# Substitutions in a minibinder against an aphid phosphatase

The target was dual specificity protein phosphatase 22-B-like isoform X2 from Aphidini, possibly a single domain of it.

Target sequence: MDKVIPGLFIGSFRDSKDFAQLESNQITHIISILDAPKKIYQDKKYLCIEAIDSPEQNLIQYFQTCNDFIHKARLKNQNVLIHCLAGMSRSVTIAAAYIMSATTIKLKHVLRLLKACRSISSPNEGFNKQLQYYECNYLLEVGVHHRKKEQD

Starting minibinder, 92 residues: MDYEKLAERMIKELGVSEEEALKVMIGLFKEYGVSAGFLIPKKNLEADVTDLARFLFNLTKAKNGLEGASDEEVAKRTIEDLKKEKEKLKKQ

Here is the predicted structure of the unmutated complex.
């Protein structure tokens, strides 16, 4: 698994089952994005999202829920793993939405950042369109509110 | 890339204490659109200088189109930008 920002990791399904990596990276929170996700470890807090790696899959409906899950953990200095099957598309998309929501970094640079941290990062075409839509229609004014809450 | 060695190099080349280096890094992050609260989400929690060096290196690479550059080129650019930020903060 790869650290992308302080307290946030991206990985594969194999990484999510690797207890040694989970412990060495102090992962306490897991977002699992699979076609049939399930909780594996009883001592970890899970957010399970049923989604496939297809351009027609709606991920934007989960962005706010995932943002809140990640943000609440990071505010408590707890570490979050976001994973899908390969850690290439679904998990990268959810991480990109969070970073855009919590900073003023534009989507293009967020995707480059994720690619720099995890070289296989490649959201599918539909997810890229959903991220662009999210940036243009939700974030130009809404992302400022998340940053204000963190400072309080 | 060895981010612990990168963090040590950043502090050494800035010629300041670790505490002052963290202030310079936070200043450069703010120019990139990242607030101090996002970097250090807990009140009174000490920043991990290696984590900030990692994030700043990869963010510098992303913001400046350095995807094809060597790690050394990215590190040099990151340190140059930190030095500029240090001089800017002296004037405040």
């Amino acid at each position: 698994m790869d650290k992308v920002i302080p307290g946030l990791f991206i990985g594969s399904f194999r990484d999510s089952k690797d207890f040694a990596q989970l412990e060495s990276n102090q992962i306490t929170h897991i977002i699992s994005i699979l076609d049939a996700p399930k909780k594996i470890y009883q001592d970890k807090k899970y957010l399970c999202i049923e989604a496939i790696d297809s351009p027609e899959q709606n991920l934007i409906q989960y962005f706010q829920t995932c943002n809140d899950f990640i943000h609440k953990a990071r505010l408590k200095n707890q570490n979050v793993l976001i994973h899908c099957l390969a850690g290439m598309s679904r998990s990268v998309t959810i991480a990109a939405a969070y970073i855009m929501s919590a900073t003023t970094i534009k989507l293009k640079h967020v995707l480059r950042l994720l690619k720099a941290c995890r070289s296989i990062s490649s959201p599918n075409e539909g997810f890229n369109k959903q991220l662009q839509y999210y940036e243009c229609n939700y974030l130009l004014e809404v992302g400022v509110h998340h940053r204000k809450k963190e400072q309080d | 890339m060895d981010y612990e060695k990168l963090a040590e190099r950043m502090i050494k080349e800035l010629g300041v204490s670790e505490e002052e280096a963290l202030k310079v890094m936070i200043g450069l992050f703010k120019e990139y659109g990242v607030s101090a609260g996002f970097l250090i989400p807990k009140k009174n929690l000490e920043a991990d200088v290696t984590d900030l060096a990692r994030f700043l290196f990869n963010l510098t690479k992303a913001k400046n189109g350095l995807e094809g550059a060597s790690d050394e080129e990215v590190a040099k650019r990151t340190i140059e930008d930190l030095k500029k930020e240090k001089e800017k903060l002296k004037k405040q």

The site on the target comprised the stretch from Lys3 to Pro6, a helix end around Arg74, and the helices and connecting loop from Tyr98 to Cys117. All structures and binding changes came from a model's assessment of each predicted interface, not from measurement. Each variant was made from the best design up to that point, called the parent sequence.

## Lys63Ile

Lys63, in binder helix 3, lay against target His109. With isoleucine there, predicted affinity increased, and the variant became the parent sequence. Ile63 kept the same partner, probably offering the histidine ring a firmer nonpolar surface while removing a positive charge near target Arg112.

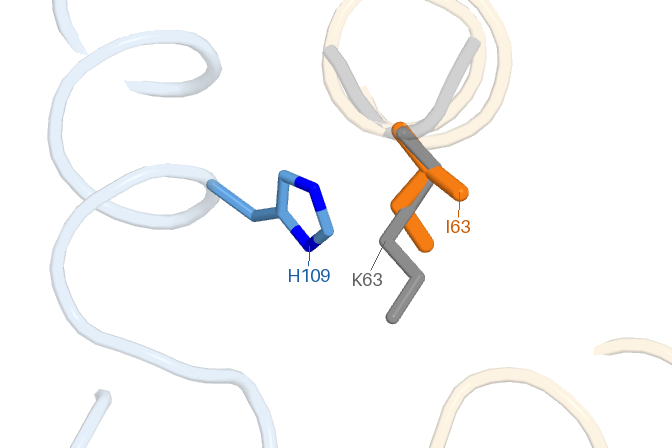
Lys63Ile beside target His109, with the old side chain gray, the new one orange and the target blue. Here and below, any dashes link polar atoms that lie close in one sampled model; the text goes by what most predictions agree on, which may be fewer bonds.

## Phe55Ile

Phe55, also in helix 3, rested on target Ile5, Pro6 and Leu113. Predicted affinity decreased sharply with isoleucine. Ile55 reached only Ile5 and Pro6, and binder Leu59 shifted from target Ile105 to Leu113. The shorter, branched side chain apparently could not span this hydrophobic patch.

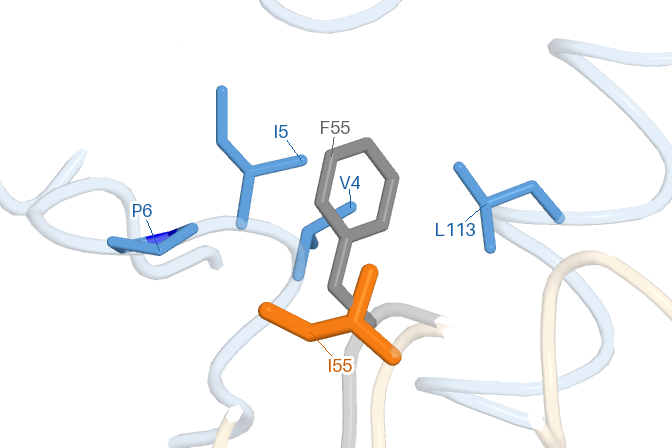
Phe55Ile with target Ile5, Pro6 and Leu113.

## Tyr32His, Ile63Val and Glu67Arg

Tyr32 in binder helix 2 grazed target Ile105, Ile63 met His109, and the loop residue Glu67 formed a salt bridge with Arg112. Together, the substitutions decreased predicted affinity. His32 and Val63 kept their predecessors' contacts, but Arg67 had no steady partner, and binder Leu59 left Ile105. Charge reversal beside Arg112 was a plausible cause, though it was not isolated.

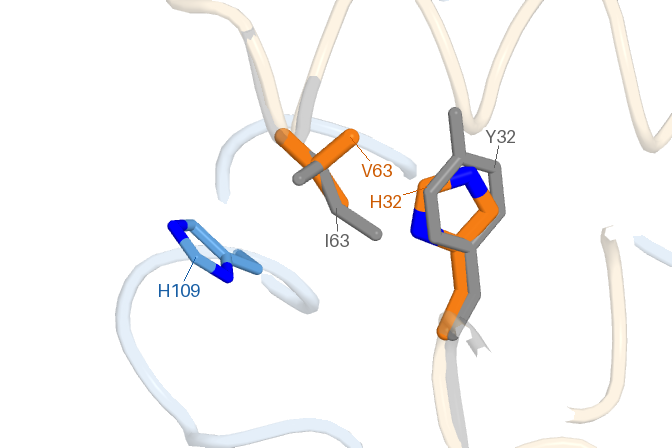
Ile63Val and Tyr32His, with target His109.

## Ala62Leu

The methyl group of Ala62, in binder helix 3, sat against target Arg112 and Leu113. Leucine brought a large decrease in predicted affinity. The binder could no longer be placed with confidence, which suggested that the helix approached the target too closely here to admit a larger side chain.

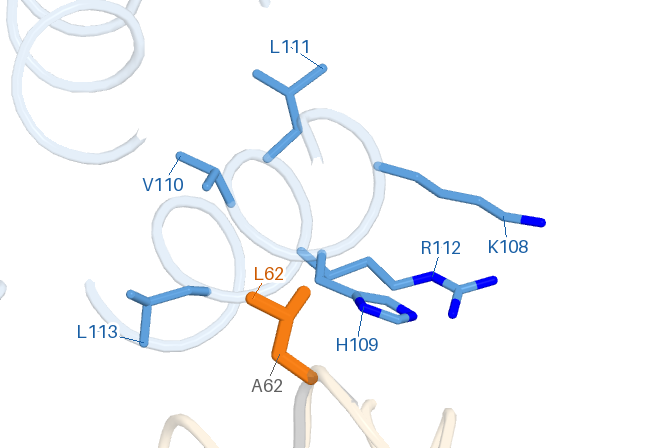
Ala62Leu laid onto the parent's pose, with target His109, Arg112 and Leu113.

## Pro41Ala

Pro41, in the binder loop before helix 3, touched target Leu75. Predicted affinity decreased when it became alanine. Ala41 contacted target Asn77 instead, so the rigid proline ring may have both shaped the loop and supplied a nonpolar partner for the leucine.

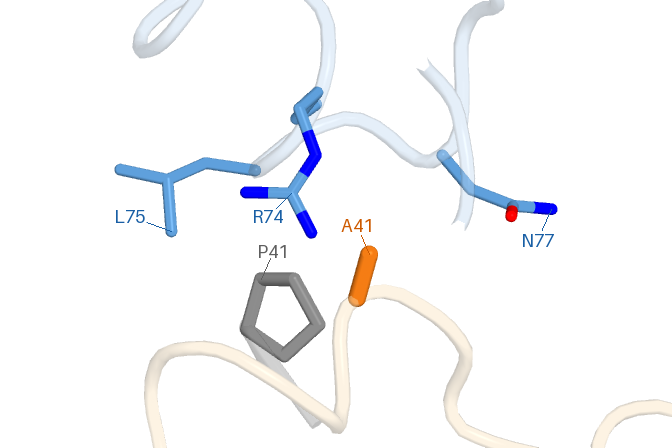
Pro41Ala with target Arg74, Leu75 and Asn77.

## Tyr3Trp, Ala21Leu and Gly37Ser

Binder Tyr3 in helix 1 and Ala21 in helix 2 made no lasting contact with the target, while Gly37 in the loop brushed target Glu150. Predicted affinity increased, and all three substitutions joined Ile63 in the parent sequence.

None of the new residues engaged the target steadily, although binder Arg54 gained a hydrogen bond to the backbone of target Lys3. Direct contacts at the substituted positions therefore did not explain the gain. Fuller packing within the binder or a less flexible loop may have helped.

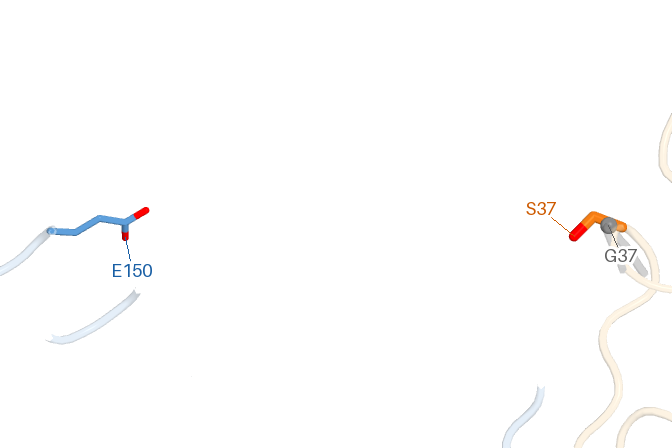
Gly37Ser with target Glu150.

## Phe38Tyr, Arg54Leu and Leu59Pro

Phe38, in the binder loop, nestled among target Ile5, Arg74, Tyr98, Ala102 and Thr103, and its backbone hydrogen-bonded to Arg74. In helix 3, Arg54 bonded to the target backbone at Lys3 and Val4, and Leu59 touched target Ile105. Predicted affinity decreased steeply, and no reliable binding arrangement emerged. Proline probably disrupted the helix, but leucine's inability to make side-chain hydrogen bonds and the added tyrosine hydroxyl could also have contributed.

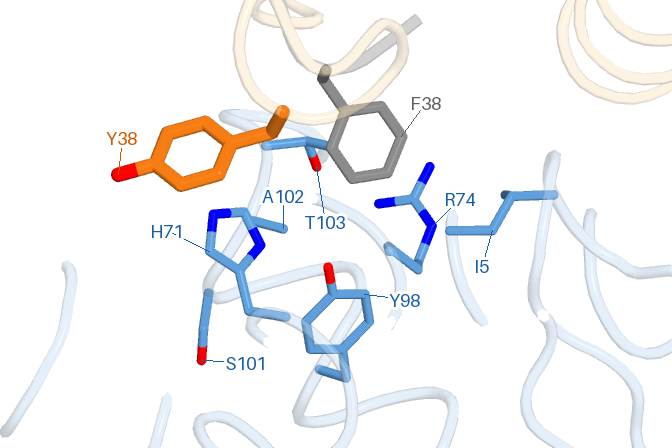
Phe38Tyr among target Ile5, Arg74, Tyr98, Ala102 and Thr103.

## Leu59Asn

Here binder Leu59, the partner of target Ile105, was changed alone. The result was a large decrease in predicted affinity. Asn59 hydrogen-bonded to target His109 instead, while binder Arg54 lost its bond to Lys3 and Glu67 its packing against Arg112. The new polar interaction seemed a poor exchange for burying nonpolar surface.

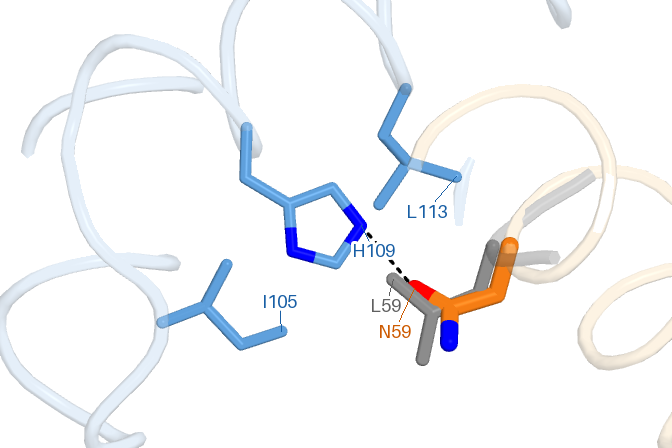
Leu59Asn with target Ile105, His109 and Leu113.

## Ala62Tyr

This variant put an aromatic ring where binder Ala62 met target Arg112 and Leu113. Predicted affinity decreased greatly. Tyr62 kept both partners and added Ala116, but binder Phe38, Arg54 and Phe55 lost their packing against target Arg74, Lys3 and Pro6, respectively. The ring likely wedged the surfaces apart, gaining a local contact at the expense of distant ones.

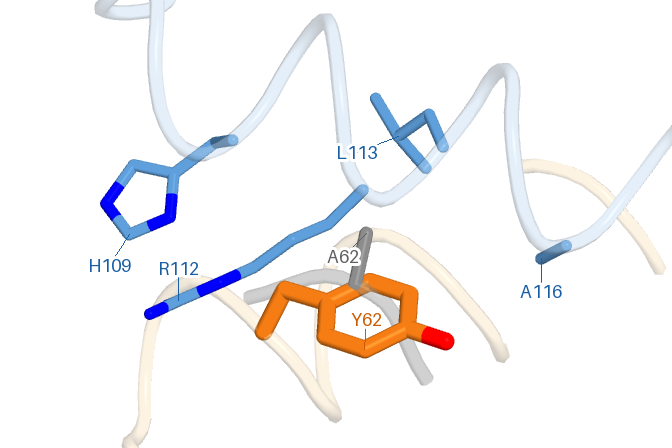
Ala62Tyr with target Arg112, Leu113 and Ala116.

## Leu39Ala, Asp51His and Phe55Leu

Leu39 in the binder loop skimmed target Pro6. In helix 3, Asp51 formed a salt bridge with target Lys3, and Phe55 covered Ile5, Pro6 and Leu113. The combination decreased predicted affinity severely and left the binder's position uncertain. Removing the negative charge and shrinking residue 55 could each have hurt, the latter in keeping with Phe55Ile.

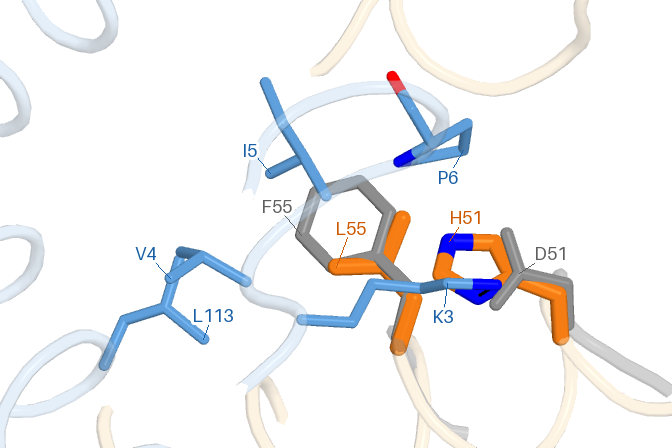
Phe55Leu and Asp51His with target Lys3, Ile5, Pro6 and Leu113.

## Phe38Gln, Lys42Ser and Glu67Asp

All three positions lay in binder loops. Phe38 occupied the target pocket around Tyr98, Lys42 leaned on target Lys76, and Glu67 paired with Arg112. Predicted affinity was essentially unchanged, and the parent sequence was retained.

Gln38 kept the backbone bond to Arg74 and the contacts with Ala102 and Thr103, Ser42 touched Asn77, and the shorter Asp67 scarcely reached Arg112. A new hydrogen bond from the backbone of binder Leu39 to Arg74 may have offset the losses. In this combination, at least, neither the aromatic ring nor the salt bridge was indispensable.

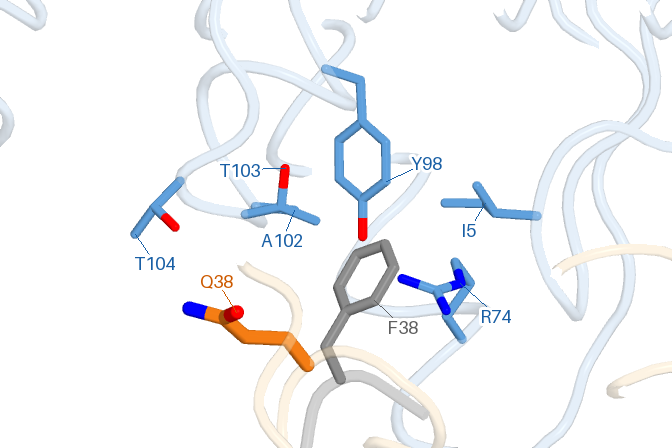
Phe38Gln with target Arg74, Tyr98, Ala102 and Thr103.

## Asn58Ile

Asn58, in binder helix 3, contacted target Ala116 and Cys117. Isoleucine decreased predicted affinity. Ile58 held on to Cys117 but traded Ala116 for Leu113. That exchange gave no clear explanation, though a side chain branching close to the backbone may have fitted less comfortably.

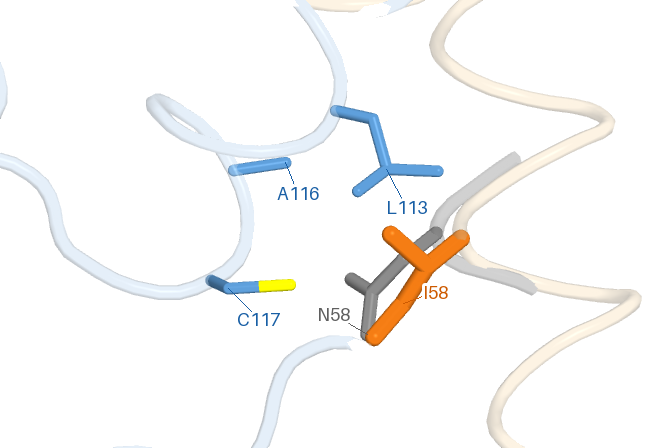
Asn58Ile with target Leu113, Ala116 and Cys117.

## Gly33Glu, Pro41Leu and Ala62Met

The backbone of Gly33, in the binder loop, hydrogen-bonded with target Thr104. Pro41 lay against target Arg74 and Leu75, and Ala62 against Arg112 and Leu113. A large decrease in predicted affinity followed, with no dependable model of the complex. Extra bulk at position 62 was again a suspect, although replacing glycine and proline could also have reshaped the loop.

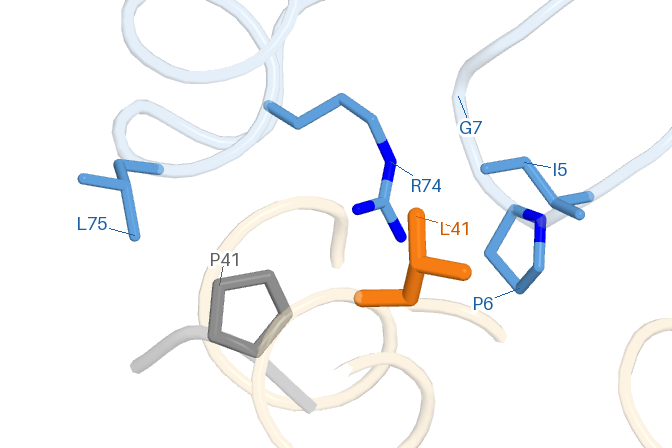
Pro41Leu laid onto the parent's pose, with target Arg74 and Leu75.

## Phe38Ile, Leu59Tyr and Lys61Arg

In the parent, Phe38 filled its pocket, Leu59 met target Ile105, and Lys61 in helix 3 just reached target Ala116. Predicted affinity decreased sharply. Ile38 retained only Ile5 and Thr103 and lost the backbone bond to Arg74, Tyr59 touched both Ile105 and Leu113, and Arg61 stayed peripheral. Binder Pro41, Arg54 and Phe55 also gave up contacts. A poorly seated loop or crowding by the tyrosine might have displaced the binder.

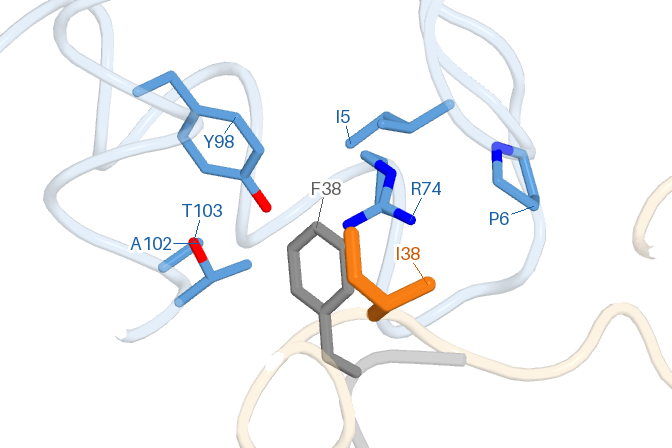
Phe38Ile with target Ile5, Arg74, Tyr98 and Thr103.

## Tyr32Val, Leu45Ile and Arg54Val

Binder Tyr32 lightly touched target Ile105, Leu45 in the loop contacted Asn77, and Arg54 bonded to the backbone of Lys3 and Val4. These substitutions greatly decreased predicted affinity. Val32 remained marginal, Ile45 and Val54 had no steady partners, and binder Asn58 lost Ala116. Valine could not replace the arginine's reach or hydrogen bonds, a likely cause that could not be separated from the other changes.

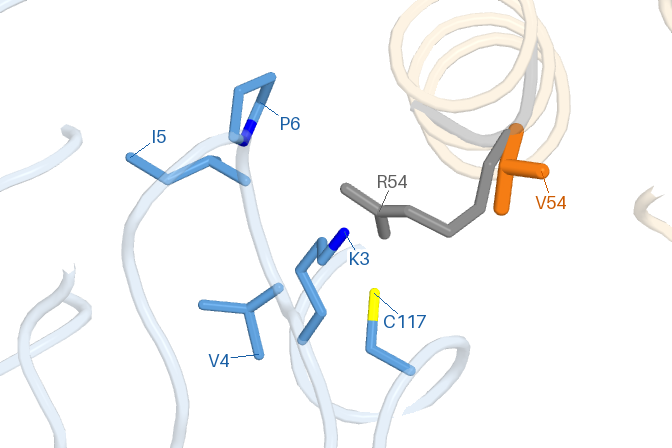
Arg54Val with target Lys3 and Val4.

## The resulting design and the target's preferences

The best design carried Tyr3Trp, Ala21Leu, Gly37Ser and Lys63Ile. Its interface was confidently modelled, and its predicted affinity exceeded that of the starting binder.

Final sequence: MDWEKLAERMIKELGVSEEELLKVMIGLFKEYGVSASFLIPKKNLEADVTDLARFLFNLTKAINGLEGASDEEVAKRTIEDLKKEKEKLKKQ

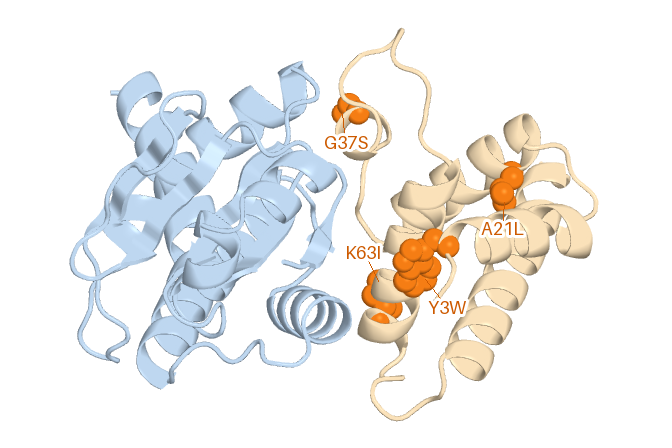
The whole final complex, with the target pale blue, the binder pale orange and the substituted side chains as orange spheres.

The predictions favored a closely fitted, largely nonpolar face on binder helix 3: aromatic Phe55 across target Ile5, Pro6 and Leu113, aliphatic Leu59 on Ile105, small Ala62 against Arg112 and Leu113, and Ile63 on His109. At position 58, asparagine was preferred to isoleucine. Flanking this face, acidic Asp51 and Glu67 met target Lys3 and Arg112, and Arg54 bonded to the target backbone, although none of these three was tested alone.

In the binder loop, the favored arrangement had Pro41 against target Leu75, with backbone hydrogen bonds from Gly33 to Thr104 and from residue 38 to Arg74. Phenylalanine filled the pocket at position 38, but glutamine was tolerated in one combination. The predictions argued most clearly against enlarging Ala62, shrinking Phe55 or exchanging Leu59 for a small polar residue. More tentatively, they disfavored proline within helix 3 and a positive charge facing target Arg112.